Mutating a minibinder against a DUF3024 protein

Our target is a DUF3024 domain-containing protein from Gammaproteobacteria: MTVSKLEEMSDRIELAHQRVQKDFQDINPVVGLSRKMRDIGYDVDVIMIDCHSTKRRIILLLHDDSPNTVRYQFAFLDKDPGDQYEDISHQELSEQMLYDWMVSYFSKTNL

We start from this 71-residue minibinder: QKLTREELEELIIPTLVRFIARMTREYYEKGLFPYSGPLTLDYDLGEEWDKAFKEIVKELREEAKDYLEER

The two are predicted to dock like this:
Amino acid sequence: MTVSKLEEMSDRIELAHQRVQKDFQDINPVVGLSRKMRDIGYDVDVIMIDCHSTKRRIILLLHDDSPNTVRYQFAFLDKDPGDQYEDISHQELSEQMLYDWMVSYFSKTNL
Amino acid sequence: QKLTREELEELIIPTLVRFIARMTREYYEKGLFPYSGPLTLDYDLGEEWDKAFKEIVKELREEAKDYLEER
């Protein structure tokens, strides 16, 4: 009950990350968090899940004003992310869905 | 209120995320990896980067207001 939306998502990401590393040695995601937007008045946490081997990035935005919604984008490490984000329910973005996203998006497409 | 804030956020937040993404790319290129740990870890970009970030946000807010009002 007192666990924040950010802590809930972090737990799901950590579990998915452990499974991805166990199942795929070539997919070694690095997860980072930035709370810098709060220093300038935007109540948004930015999570980036990075795959260096494929140069791909998953961006998650958690906004305090919309706590039940996660905004996300499938992006790239070596390019600027786009302007458009998709919405998904915070409750629906489960550990399993994050695992599936990491496996599908961080896999090399021409294998 | 909802209209104006949402329009500002739609213009500003993606640009700020783009700035953060560029900073993480420089972080990796310098061999400075984010510390692995609890989710509350922030990329530590240093005081000079924080100042530059605030200046860009100030300019973007001014630009976004002009865009919204002129349209």

The site is a stretch of beta sheet bordered by helices and loops. The binder's first helix lies against target M37, Y42 and M48 and offers arginines to target D80 and D83. A long loop follows the strand containing target L33, and the second helix covers target K36 and I40. Every structure here is computed, and every verdict on binding comes from a predicted score for the interface, with nothing measured. Residues belong to the binder unless I assign them to the target.

We begin in the loop with Y35R/L39Y, and predicted binding is greatly improved. Y35 had no stable partner, whereas R35 rests against target H52. Y39 gives up leucine's packing around target L33 but makes a backbone hydrogen bond with target V31, and G37 makes another with target N28. The loop seems to settle into better backbone pairing, though we cannot credit either mutation alone. Both go into the running best.

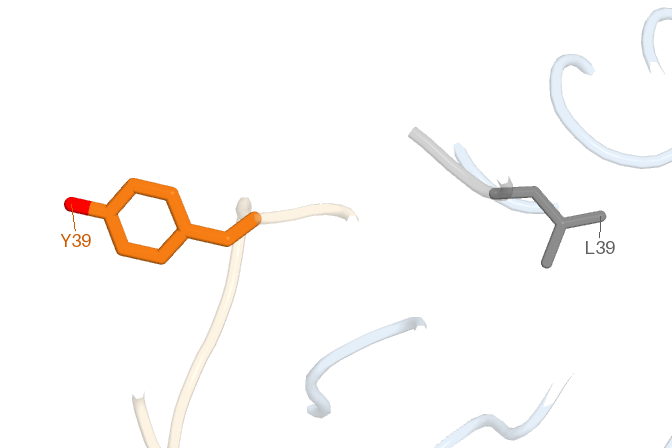
Here is L39Y, with the old binder overlaid on the new pose; close-ups show old side chains in gray, new ones in orange and any target residues in blue. Each close-up shows one of several predicted models, with close polar atoms joined by dashes; the discussion ignores those that don't recur across predictions.

R35M/F53Q is predicted to be neutral. Methionine still meets target H52. Glutamine, in the second helix, keeps target I40 but lets go of target K36 and M37, while W49 picks up target K36, perhaps compensating. We keep neither mutation.

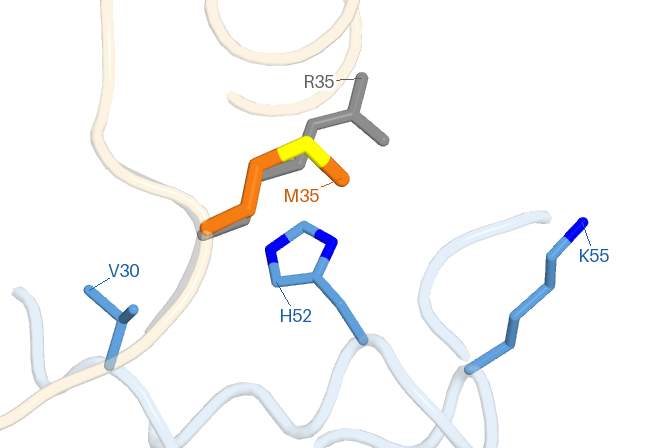
R35M is shown with target V30, H52 and K55.

L16K/D44F is expected to hurt badly. L16, in the first helix, lay against target M37 and Y42, and D44, in the loop, hydrogen-bonded to target S34, R35 and K36. The mutant cannot be placed reliably, so we can only suspect the cost of putting charge in a greasy patch and removing a hydrogen-bond acceptor.

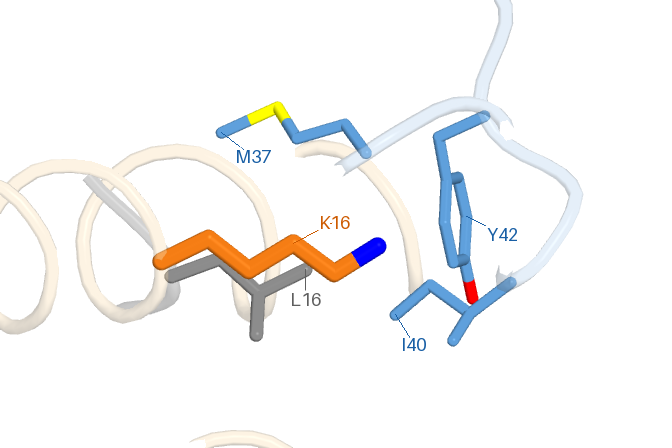
L16K is shown with target M37, I40 and Y42.

With R22Q/L41D, predicted binding is reduced. The first helix's salt bridge from R22 to target D80 becomes a hydrogen bond. In the loop, L41 covered target V30 and paired its backbone with target V31 and L33, but aspartate only grazes that strand. Either loss could matter.

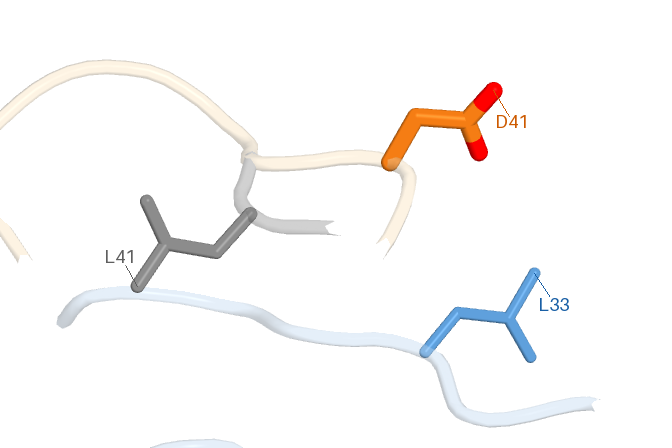
L41D appears beside target L33, with the old binder overlaid on the new pose.

I13L/R35W is far inferior by the score. In the first helix, leucine keeps target M37 and trades target Y42 for target L61. Tryptophan loses arginine's contact with target H52, and S36 and G37 leave target N28, suggesting that the bulky ring may displace the loop.

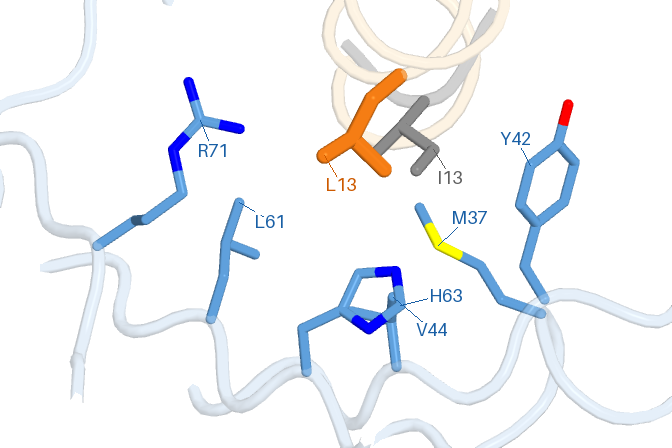
I13L sits among target M37, Y42, V44, L61, H63 and R71.

Next comes P14I/T40M, which is predicted to be beneficial. Both old residues hardly reached the target. Now I14 leans on target D83, and M40 on target S10 and V31. Larger nonpolar side chains plausibly fill spare room, and removing proline may steady the first helix. This becomes the running best.

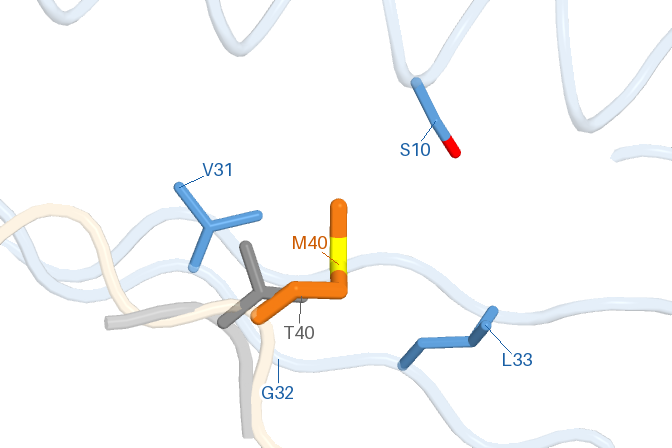
T40M is shown with target S10, V31, G32 and L33.

I12Y/R35M is expected to hurt. Each position keeps its partner, target Y42 and H52 respectively, but E9 and R61 lose their hydrogen bonds to target Y42. Since R35M was tolerated earlier, I suspect the new ring in the first helix disturbs that neighborhood.

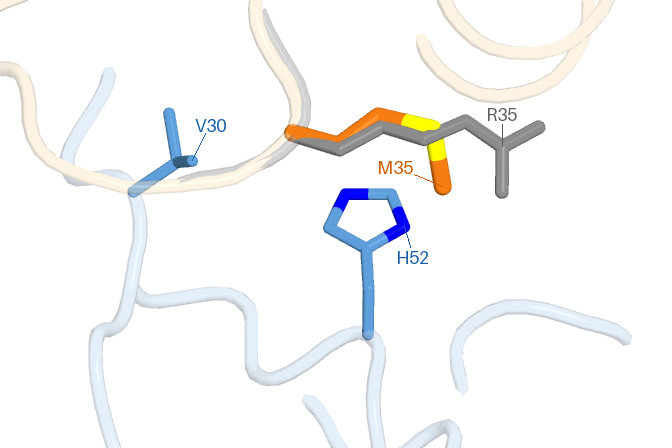
R35M appears with target V30 and H52.

For the loop pair P38F/L45F, predicted binding is improved. Proline only skimmed the surface, while F38 lies on target V30 and bonds to target V31, backbone to backbone. Phenylalanine brings both a broad ring and the amide hydrogen that proline lacks. Position 45 goes from brushing target K36 to having no regular partner, so F38 is the likelier contributor, but we carry both forward.

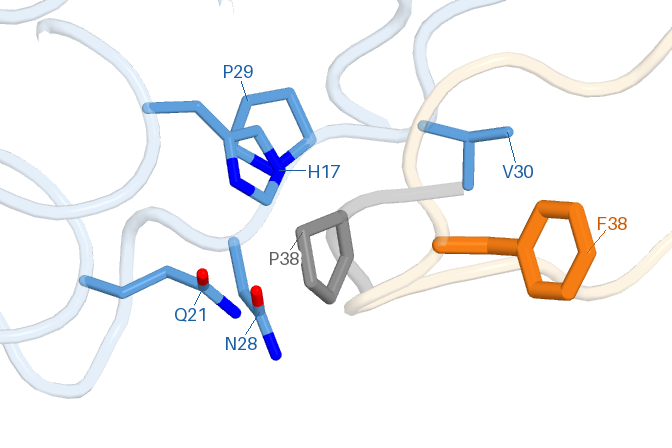
P38F is shown with target H17, Q21, N28, P29 and V30.

E9K/F53L leaves predicted binding essentially unchanged. Lysine, in the first helix, exchanges a hydrogen bond to target Y42 for a salt bridge with target D65. Leucine retains only target I40 of phenylalanine's partners. Gains and losses may cancel, and the running best stands.

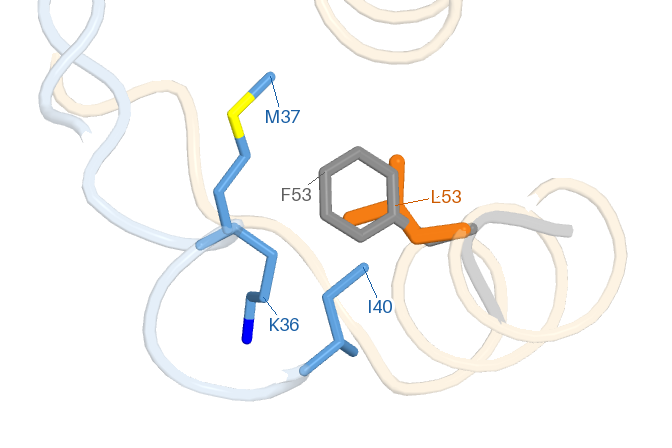
F53L faces target K36, M37 and I40.

I14P/G37Q is predicted to be strongly deleterious. Proline returns to the helix, touching target Y85 in place of target D83. Glutamine still hydrogen-bonds to target N28, but glycine's backbone pairing is gone, and R35 leaves target H52. The loop may need a shape that glycine adopts most easily, although the proline could share the blame.

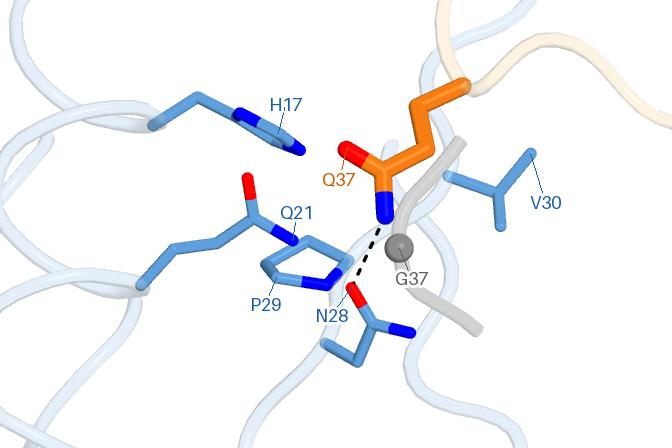
G37Q appears with target H17, Q21, N28, P29 and V30, with the old binder overlaid on the new pose.

R35M/Y43L is about level by the score. Methionine again meets target H52. In the loop, leucine reproduces tyrosine's contacts with target G32, L33, S34 and M48, including the backbone bond, so the ring looks dispensable. Neither mutation is kept.

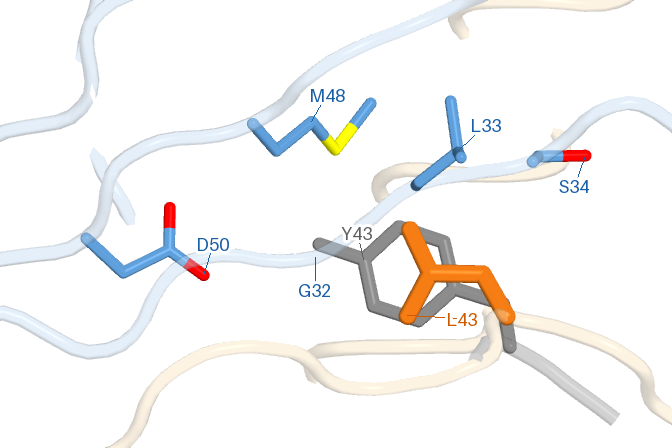
Y43L is shown with target G32, L33, S34, M48 and D50.

With I12Y/D42G, predicted binding is reduced. Y12 touches target Y42 as isoleucine did, and glycine, like aspartate, scarcely reaches target L33. However, R61 again loses its bond to target Y42, and L41 slips off target V30. Crowding by tyrosine or a looser loop could be responsible.

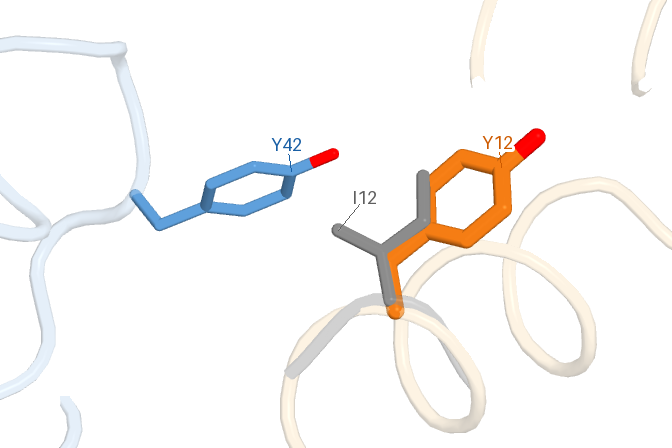
I12Y appears beside target Y42.

F38Y/M40N is expected to hurt considerably. Position 38 moves from target V30 toward target E14 and loses its backbone bond to target V31. Asparagine gives up methionine's packing against target G32 and L33, and G37 switches from target N28 to target V31. The added polarity seems to shift the loop along the strand.

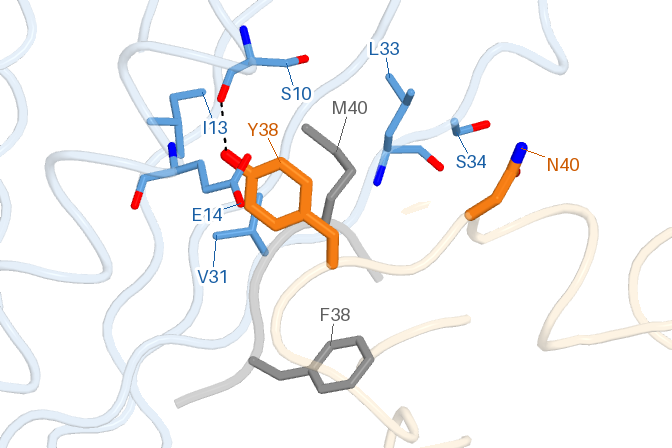
F38Y/M40N is shown with target S10, I13, E14, V31, L33 and S34, with the old binder overlaid on the new pose.

In the second helix, V57A/R61K is superior by the score. Valine touched target Y42, whereas alanine sits against target I40. Lysine replaces arginine's hydrogen bond to target Y42 with packing on that ring and a bond to the backbone of target I40. L16 also regains target Y42, so smaller side chains may let both helices seat better. This is the new running best.

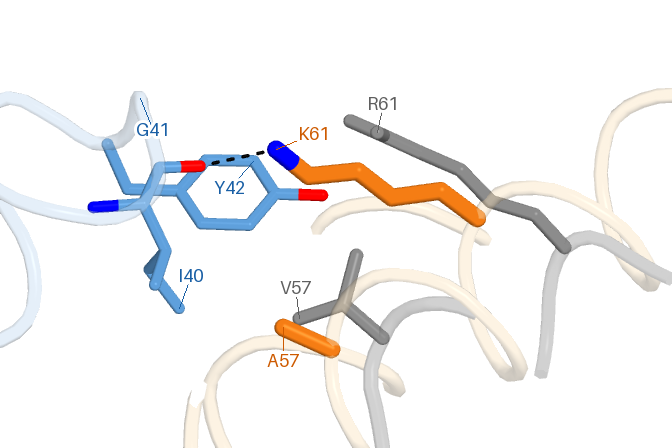
V57A/R61K appears with target I40, G41 and Y42.

G37M/K54R is predicted to be deleterious. In the second helix, arginine meets target I40 just as lysine did. Methionine, though, loses glycine's backbone bond to target N28, and F38 comes away from target P29 and V30. That again suggests a preference for glycine here.

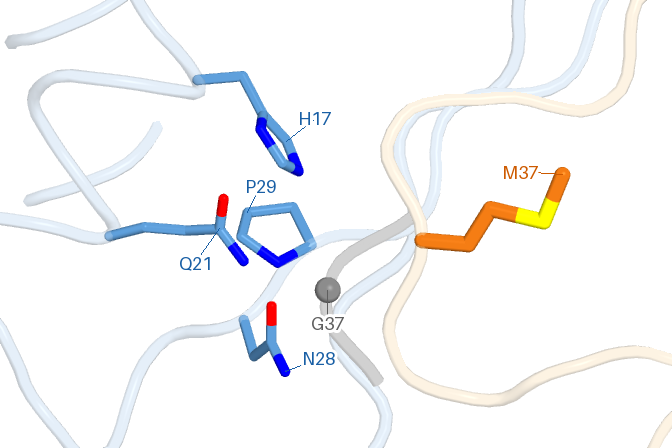
G37M is shown with target H17, Q21, N28 and P29.

With Y39H/K61Y, predicted binding is sharply reduced. Y39 had nestled among target I13, E14, H17 and V31, bonding to the backbone of target S10; the shorter histidine merely brushes target V31. Y61 loses lysine's hold on target I40 and Y42. Both the loop and the second helix appear to lose an anchor.

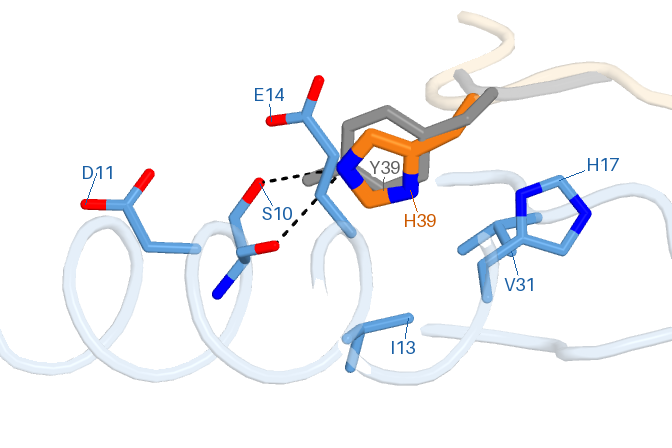
Y39H appears with target S10, D11, I13, E14, H17 and V31.

I12Y/V17Y, in the first helix, is much inferior by the score. Position 12 loses target Y42. Valine fitted against target M37 and V46, while Y17 leaves the former, reaches target L61 and Y85, and hydrogen-bonds to target H63. Despite these additions, I14, A21 and K54 lose contacts, as though the larger rings push the helices out of place.

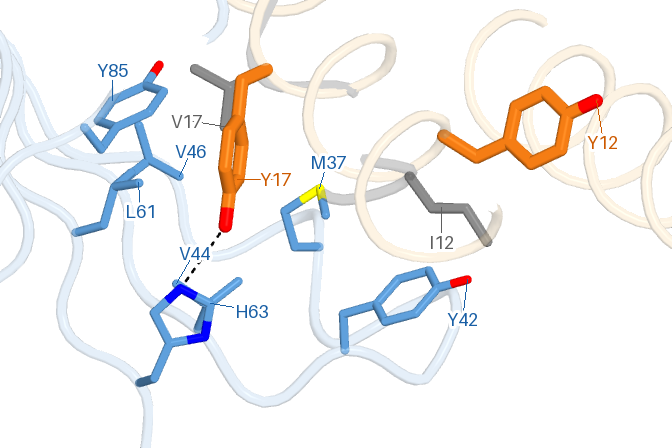
I12Y/V17Y is shown with target M37, Y42, V44, V46, L61, H63 and Y85.

The best design overall carries P14I/Y35R/P38F/L39Y/T40M/L45F/V57A/R61K, has a confidently modelled interface, and is far superior to the start by the score: QKLTREELEELIIITLVRFIARMTREYYEKGLFPRSGFYMLDYDFGEEWDKAFKEIAKELKEEAKDYLEER

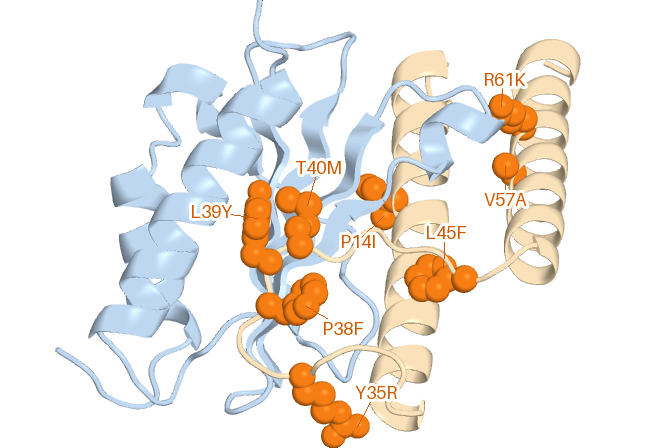
The final complex shows the target in pale blue, the binder in pale orange and the side chains that differ from the start as orange spheres.

So what does this target want? Remembering that the mutations came in pairs, we can say the predictions favor a loop whose backbone pairs with target N28 through L33. That goes with glycine at 37, phenylalanine at 38, tyrosine at 39 and nonpolar side chains at 40 and 41. In the first helix, they favor aliphatic residues at 12, 13, 16 and 17 around target M37 and Y42, isoleucine at 14, and arginines facing target D80 and D83. In the second, they favor a small residue at 57 with lysine at 61, beside target I40.

There is room for methionine at 35, leucine at 43, and glutamine or leucine at 53. The predictions argue against replacing G37, putting charged or polar groups at 16, 40 or 41, and introducing large rings at 12, 17 or 61 or tryptophan at 35.